# Designing a minibinder for a GNAT acetyltransferase

The target is an actinomycete protein of the GNAT acetyltransferase family.

Target sequence: MLTLTRTDGYELCTDPDRIDVDRVHRWLSTEAYWARDRPYEVTARAIANSMVFGVYRPGDGIQVAFARVVTDRATVAWLSDVFVDPAERGRGLGGWLAATARDAVTELGVYRMLLATDDAHGVYAQVGFTSLAKPQNLMELMRPQPWVTPVTDKEPNRLRPLR

Starting binder, 88 residues: GRSERIRELVEEFLEEYLKSPGGDPARAERARELAEELAEALEAGDKSRAADALVKLQIRLYVLAILIGKPEEPQRYDREIQELVNEQ

Folding the sequences together gives this model.
């Protein structure tokens, strides 16, 4: 368990029991374009099987940010579901989560850390991520998400723009 | 002083880490290096350097605990080291 405190009182903690799963589920299922309509049970299972990072507001301790890392703790890590409450953006919390996750993965000895982003390349570049040198070496098997209405809804899953 | 206490706390943790399956002397040495860097920064009164070294040490101890399957073990060490750093 890791607990870090910033000078402005925000706290970053890796205790899975502190994660507000209801809050993270609402954020990801309604505000994250990559996770729109994700069921609660899927979010809960993902949290239970990942290294998790929460940020908590000074004073009331309400969780205001989240990140998770999927990893075998040995060879590869995937930074996923990074989200900051829109009301708390502009305070460097997302960068703090990403940097802490990077440092934990580095200290594990994991030599390859991946992420996917449509629109935050600059944020992750500040943390040291780069475009793939050989993007053609990554392949995916994409299946329809089992919780999306399959035949009558052709709209893509999209995060509503953040303010 | 507090520098010696920090080194003692880290060595106490590392003693348990090295006894565990998956304990690795090279990883333990990295933690000792970070504890020494923290101790030196505190002795120099260099608050910025001490803050940076503390974060690195905390992350290293967290990772070591994960690797031996004891993710909660650093909690007391983390708290005690943080208290020592914050003594004035």
């Amino acid at each position: 368990m890791l607990t870090l405190t910033r000078t402005d009182g925000y706290e970053l903690c890796t205790d899975p029991d502190r994660i507000d799963v209801d809050r993270v589920h609402r954020w990801l299922s309604t505000e994250a374009y990559w996770a729109r309509d994700r069921p609660y049970e899927v979010t809960a299972r993902a949290i239970a099987n990942s290294m998790v990072f929460g940020v908590y507001r000074p004073g009331d301790g309400i969780q205001v940010a989240f990140a998770r890392v999927v990893t075998d703790r040995a060879t590869v890590a995937w930074l996923s579901d990074v989200f900051v409450d829109p009301a708390e953006r502009g305070r460097g919390l997302g960068g703090w989560l990403a940097a802490t996750a990077r440092d934990a993965v580095t200290e594990l000895g994991v030599y390859r850390m991946l992420l996917a982003t449509d629109d935050a390349h600059g944020v992750y570049a500040q943390v040291g991520f780069t475009s793939l040198a050989k993007p053609q070496n990554l392949m995916e098997l994409m299946r329809p998400q089992p919780w999306v209405t399959p035949v009558t809804d052709k709209e893509p899953n999209r995060l509503r723009p953040l303010r | 002083g507090r520098s010696e206490r920090i080194r003692e706390l880290v060595e106490e943790f590392l003693e348990e880490y090295l006894k565990s399956p998956g304990g690795d002397p090279a990883r333990a040495e990295r933690a000792r290096e970070l504890a020494e860097e923290l101790a030196e920064a505190l002795e120099a009164g260099d608050k910025s350097r001490a803050a940076d070294a503390l974060v690195k040490l905390q992350i290293r101890l967290y990772v070591l605990a994960i690797l031996i399957g004891k993710p909660e073990e650093p909690q007391r060490y983390d708290r005690e080291i943080q208290e020592l750093v914050n003594e004035q």

The target's site combines its N-terminal stretch (Met1 to Leu4), a helix face (Thr100 to Leu108), and nearby Thr14, Met51, Arg73 and Gly109. The binder meets it mainly through helix 3. All structures and binding outcomes here come from computation, not from experiment.

Each mutant is made from, and compared with, the best design so far, called the working design. Residues belong to the binder unless marked as the target's.

## 1. Gln58→Gly + Tyr62→Val + Ile66→Arg + Gln75→Asn

In helix 3, Gln58 touches target Leu4 and hydrogen-bonds to target Thr3's backbone, Tyr62 lies against target Met1, Leu2, Thr14 and Met51, and Ile66 meets target Arg73. Gln75, in helix 4, touches target Met1. Is predicted binding tighter or looser after these swaps?

Result: Much looser. The mutant cannot be placed reliably. Lost packing and a positive charge beside target Arg73 are plausible causes, but neither is isolated.

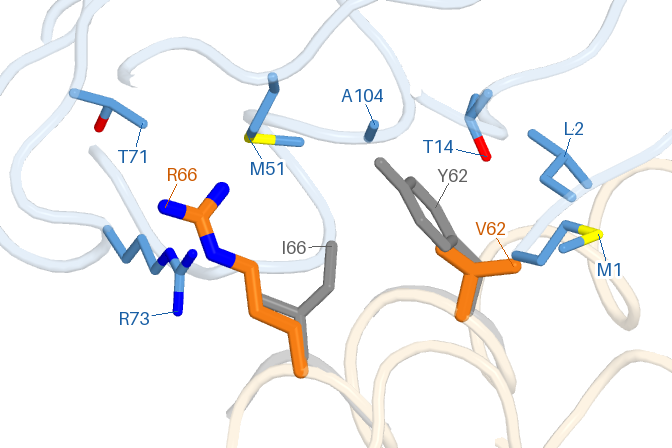
Tyr62→Val and Ile66→Arg laid onto the earlier pose near target Met1, Met51 and Arg73, with old side chains gray, new ones orange and target residues blue. Each close-up shows one of several predicted models, with close polar atoms joined by dashes; the text counts only contacts that most of the models share.

## 2. Tyr62→Arg

Tyr62's ring rests on the largely nonpolar patch around target Leu2 and Met51. Is arginine here predicted to improve on the working design?

Result: No, a large step backward. No dependable pose emerges. The patch probably suits a broad ring better than a flexible, charged chain.

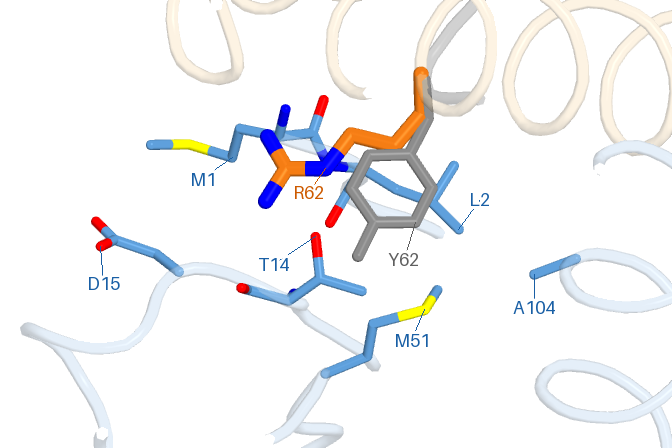
Tyr62→Arg laid onto the earlier pose near target Met1, Leu2, Thr14 and Met51.

## 3. Glu16→Lys + Ile66→Leu + Gln75→Glu + Asn86→Ala

Ile66 touches target Arg73, and Gln75 target Met1. Glu16 (helix 1) and Asn86 (helix 4) make no lasting contact. What do these swaps do to predicted affinity?

Result: They raise it, and all join the working design. Leu66 keeps target Arg73, adds a backbone hydrogen bond with it and reaches target Met51; Glu75 still touches target Met1. Leucine's shape may fit better, though the credit cannot be divided.

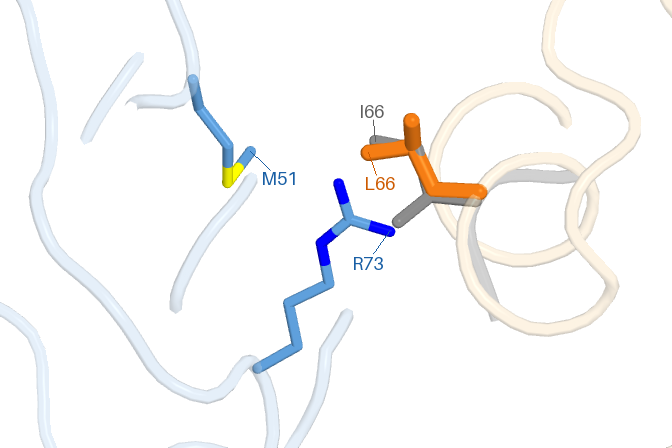
Ile66→Leu beside target Met51 and Arg73.

## 4. Val55→Thr

Val55, in helix 3, rests against target Leu4. Tighter or looser modelled binding with threonine?

Result: Looser. Thr55 still touches target Leu4, but trading a methyl for a hydroxyl probably weakens this hydrophobic pairing. Elsewhere, Asp78 gains a hydrogen bond to the target backbone and Arg60 loses one.

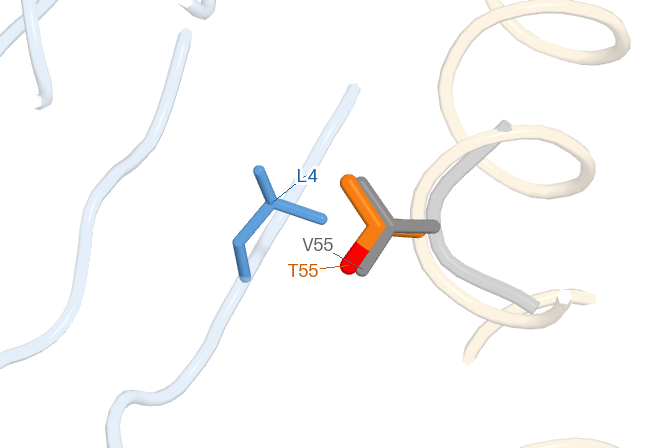
Val55→Thr beside target Leu4.

## 5. Glu72→Asn + Leu84→Ala

Both sit in helix 4, where Glu72 grazes target Met1 and Leu84 has no lasting target contact. Is this mutant predicted to beat the working design?

Result: No, they are roughly equal, so the swaps are dropped. Asn72 also just brushes target Met1, suggesting little is at stake here.

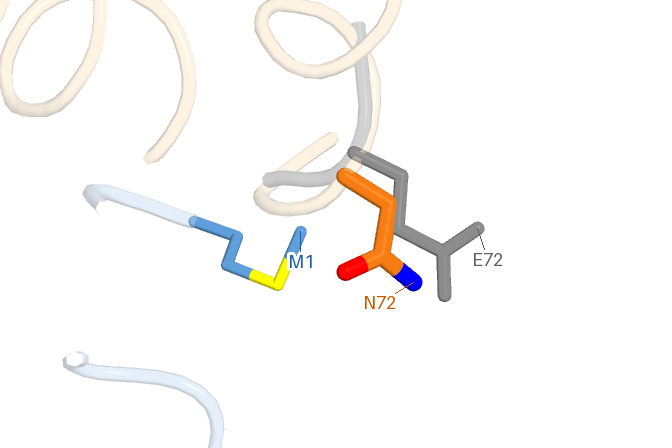
Glu72→Asn near target Met1.

## 6. Ala65→Ser + Glu73→Met

Neither Ala65 (helix 3) nor Glu73 (helix 4) holds on to the target. What happens to computed affinity?

Result: It rises, and both swaps are kept. Ser65 skims target Met1, while Met73 stays clear of the target. Leu66 stops packing against target Arg73, and Arg27 in helix 2 loses its hydrogen bond to target Glu107's backbone. These contacts do not explain the gain.

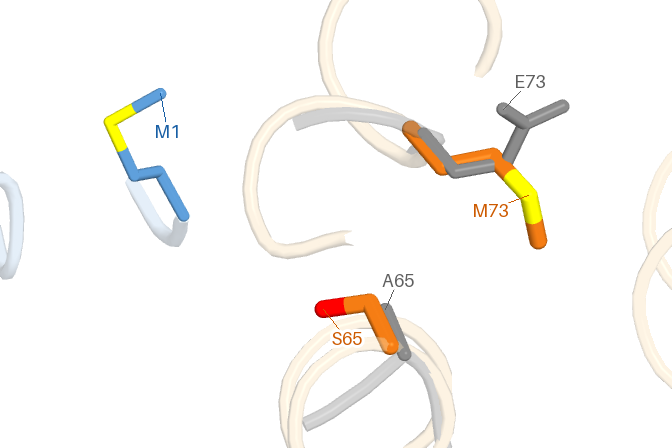
Ala65→Ser and Glu73→Met, with target Met1.

## 7. Leu34→Met + Val55→Ala + Tyr62→Arg + Asp78→Glu

Leu34 (helix 2) is off the interface, Val55 meets target Leu4, Tyr62 covers its nonpolar patch, and Asp78 (helix 4) grazes target Met1. Is binding expected to tighten or loosen?

Result: It loosens sharply, leaving the pose uncertain. Tyr62→Arg did the same alone in mutant 2, so it could account for the loss.

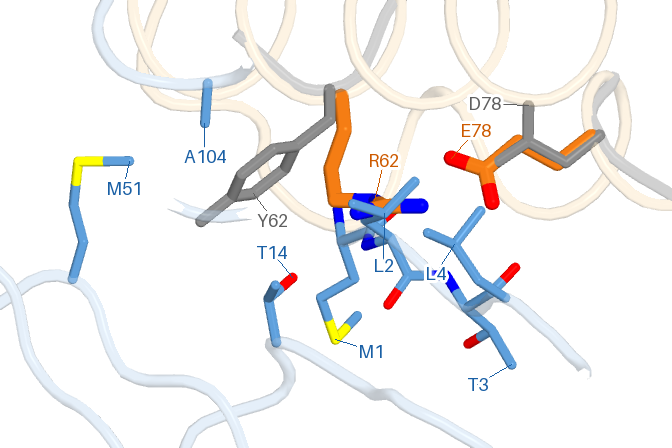
Tyr62→Arg and Asp78→Glu laid onto the earlier pose near target Met1 to Leu4, Thr14 and Met51.

## 8. Val55→His + Ile59→Leu + Tyr62→Phe + Leu66→Tyr

Along helix 3, Val55 meets target Leu4; Ile59 touches target Leu2, Asp103, Ala104 and Glu107; Tyr62 covers its patch; and Leu66 contacts target Met51 and Arg73. Do predictions favor this mutant over the working design?

Result: No, it is a step backward. Phe62 keeps tyrosine's partners, His55 adds a hydrogen bond to target Asp103, and Tyr66 packs against target Met51, Arg73 and Leu108. However, Leu59 misses target Glu107, the backbone bond at 66 goes, and Gln58 releases target Thr3 and Leu4. The losses may outweigh the gains, with no single swap shown responsible.

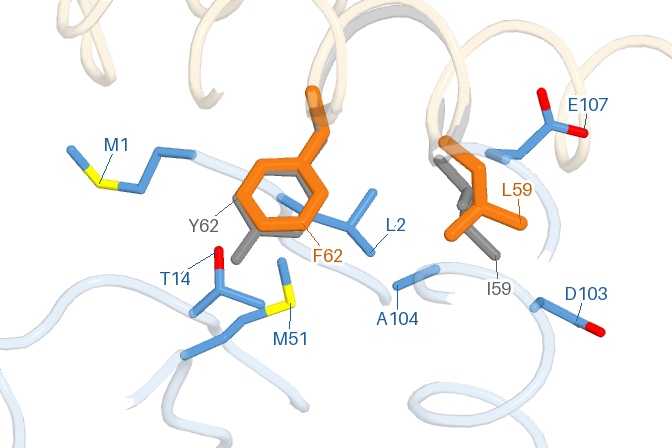
Tyr62→Phe and Ile59→Leu among target Leu2, Met51, Ala104 and Glu107.

## 9. Leu66→Phe

Leu66 lies against target Met51 and makes a backbone hydrogen bond with target Arg73. What does phenylalanine do to predicted affinity?

Result: It lowers it greatly, and the placement becomes unreliable. A rigid ring may fit poorly here, although Tyr66 was accommodated alongside other swaps in mutant 8, so bulk alone is an incomplete explanation.

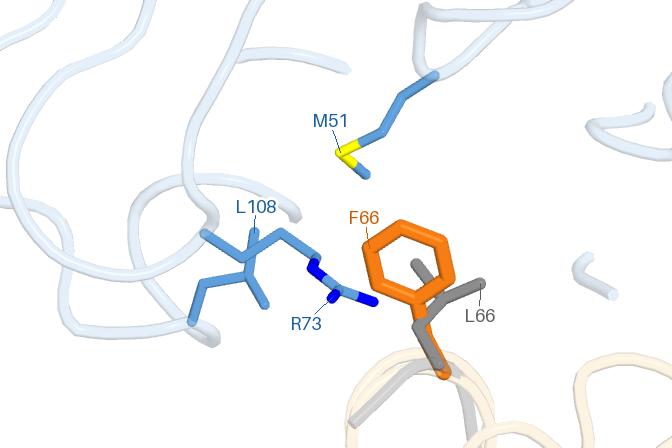
Leu66→Phe near target Met51, Arg73 and Leu108.

## 10. Leu67→Arg

Leu67, in helix 3, sits against target Leu108. Tighter or looser predicted binding with arginine?

Result: Much looser. Arg67 hydrogen-bonds to target Leu108's backbone, while Arg27 loses its own bond there and Leu66 lets go of target Met51 and Arg73. The new polar link seems a poor trade for leucine-to-leucine packing.

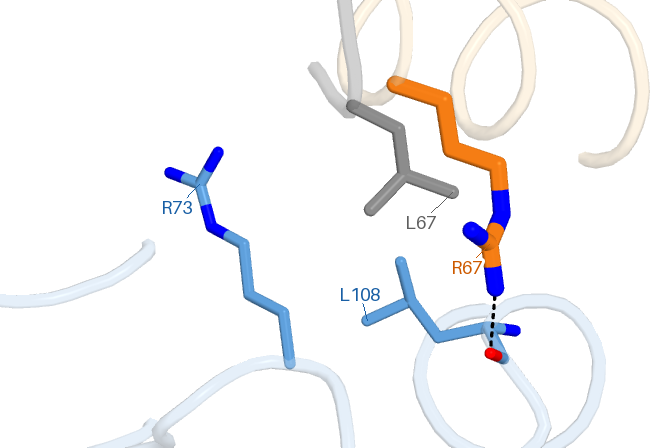
Leu67→Arg near target Arg73 and Leu108.

## 11. Arg60→Glu + Pro74→Ser

Arg60, in helix 3, holds target Glu107 through packing, a salt bridge and a backbone hydrogen bond. Pro74, in helix 4, brushes target Met1. Is this mutant a predicted improvement?

Result: No, it is about level and is not kept. Glu60 still touches target Glu107, now like charge against like. Possibly offsetting that, Ser74, Arg27 and Asp78 gain hydrogen bonds to the target backbone, and Arg30 in helix 2 settles against target Glu107.

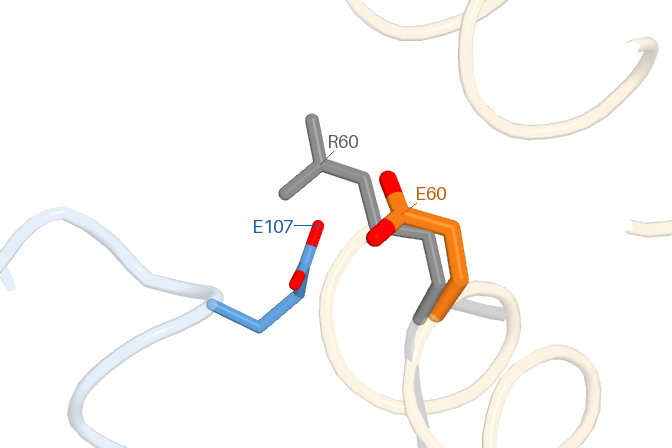
Arg60→Glu beside target Glu107.

## 12. Tyr62→Gln + Leu66→Ile

Tyr62 and Leu66, a helical turn apart, both touch target Met51, and Tyr62 also covers target Met1, Leu2 and Thr14. How does modelled affinity respond?

Result: It falls steeply, with no trustworthy pose. The starting design managed with Ile66, so suspicion falls mainly on replacing the ring with polar glutamine.

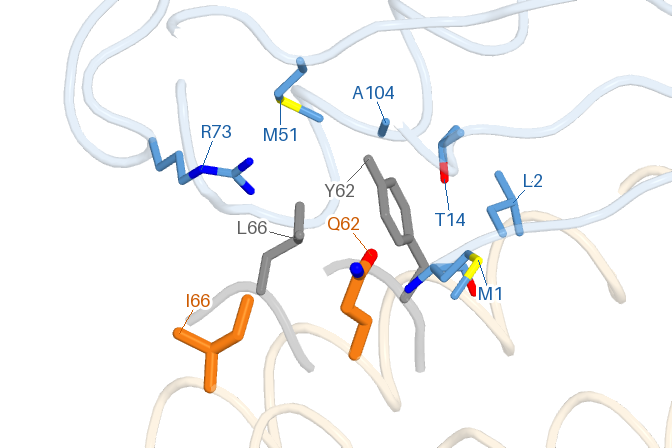
Tyr62→Gln and Leu66→Ile near target Leu2, Met51 and Arg73.

## 13. Tyr62→Lys + Val63→Tyr + Leu66→Glu + Pro71→Arg

Tyr62 and Leu66 share target Met51. Val63, in helix 3, touches target Ala104, Glu107 and Leu108, and Pro71, in a loop, bonds backbone to backbone with target Met1. Is predicted binding tighter or looser?

Result: Far looser, and the binder's position is unresolved. Charges on a nonpolar surface and crowding at 63 could both contribute.

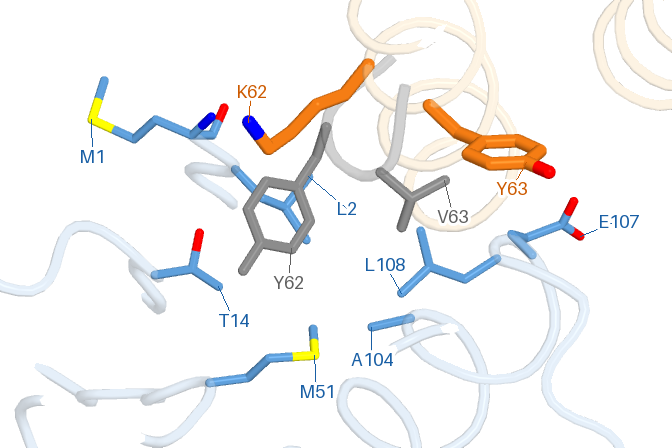
Tyr62→Lys and Val63→Tyr near target Leu2, Met51, Ala104 and Leu108.

## 14. Val63→Ala

Val63 faces the target helix at Ala104, Glu107 and Leu108. Is alanine expected to improve on the working design?

Result: Yes, an improvement, and it is carried forward. Ala63 touches target Glu107 and Leu108 but not Ala104, and Tyr62 leaves target Met51. Meanwhile Leu66 gains packing with target Arg73 and Leu108, and Arg30 with target Glu107. The smaller side chain may let its neighbors sit closer.

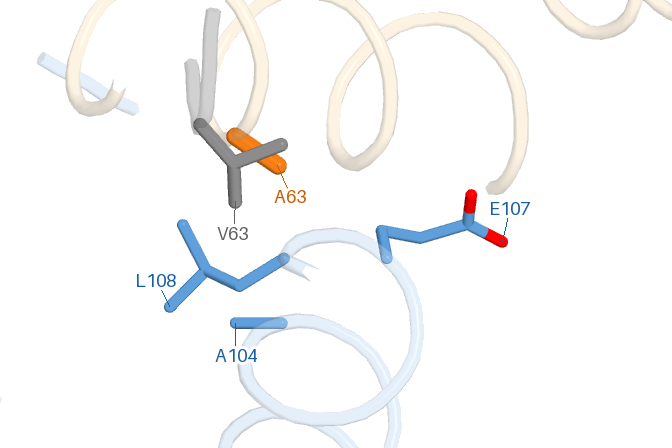
Val63→Ala facing target Ala104, Glu107 and Leu108.

## 15. Pro74→Ala + Ala86→Asn

Pro74 grazes target Met1, while Ala86 has no lasting contact. What do these helix 4 swaps do to predicted affinity?

Result: They lower it, so neither is kept. Their own contacts are unchanged, but Arg30 loses target Glu107 and Arg60 loses its bond to that residue's backbone. New contacts from Arg27, Tyr62 and Asp78 apparently do not compensate. The effect seems indirect.

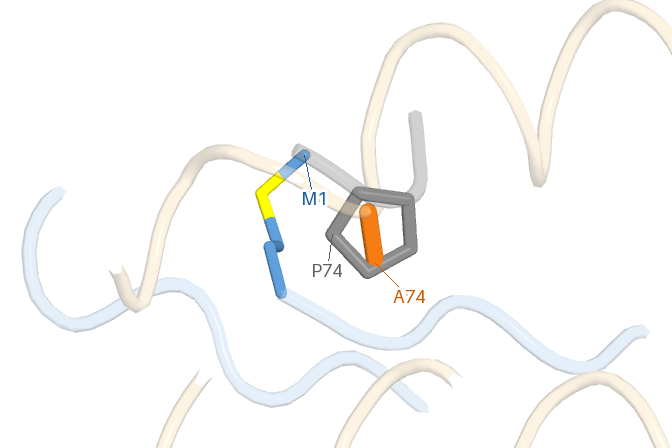
Pro74→Ala near target Met1.

## 16. Asp78→Pro

Asp78 lightly touches target Met1 from within helix 4. Tighter or looser computed binding with proline?

Result: Looser, and the swap is dropped. Pro78 makes no lasting contact. Arg30 loses target Glu107 and Gln58 its bond to target Thr3, though Arg27 gains one to target Glu107's backbone. Proline cannot donate a backbone hydrogen bond and may distort the helix.

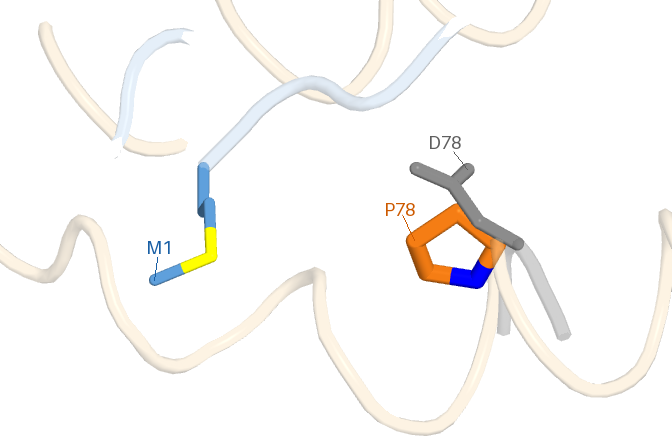
Asp78→Pro near target Met1.

## What this target wants

The best design is mutant 14, which carries Glu16→Lys + Val63→Ala + Ala65→Ser + Ile66→Leu + Glu73→Met + Gln75→Glu + Asn86→Ala. It is predicted to bind far better than the start, with a confidently modelled interface.

Final sequence: GRSERIRELVEEFLEKYLKSPGGDPARAERARELAEELAEALEAGDKSRAADALVKLQIRLYALSLLIGKPEMPERYDREIQELVAEQ

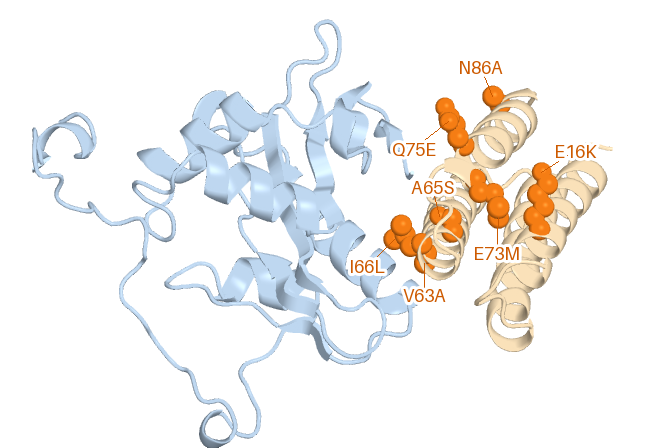
The final complex, with the target pale blue, the binder pale orange and side chains that differ from the start as orange spheres.

The predictions favor a mostly nonpolar face on helix 3: valine at 55 against target Leu4, isoleucine at 59 between target Leu2 and the target helix, tyrosine at 62 over target Met1, Leu2 and Thr14, a small alanine at 63, and leucines at 66 and 67 around target Leu108.

Polar contacts border this face. Gln58, Pro71 and Arg27 hydrogen-bond to the target backbone, and Arg30 and Arg60 form salt bridges with target Glu107, although Arg60 could be replaced when Pro74→Ser came with it.

The predictions disfavor arginine at 62 or 67, phenylalanine at 66, threonine at 55 and proline at 78. Every mutant lacking an aromatic ring at 62 fares far worse, and an added hydrogen bond appears to be no substitute for well-fitted nonpolar packing.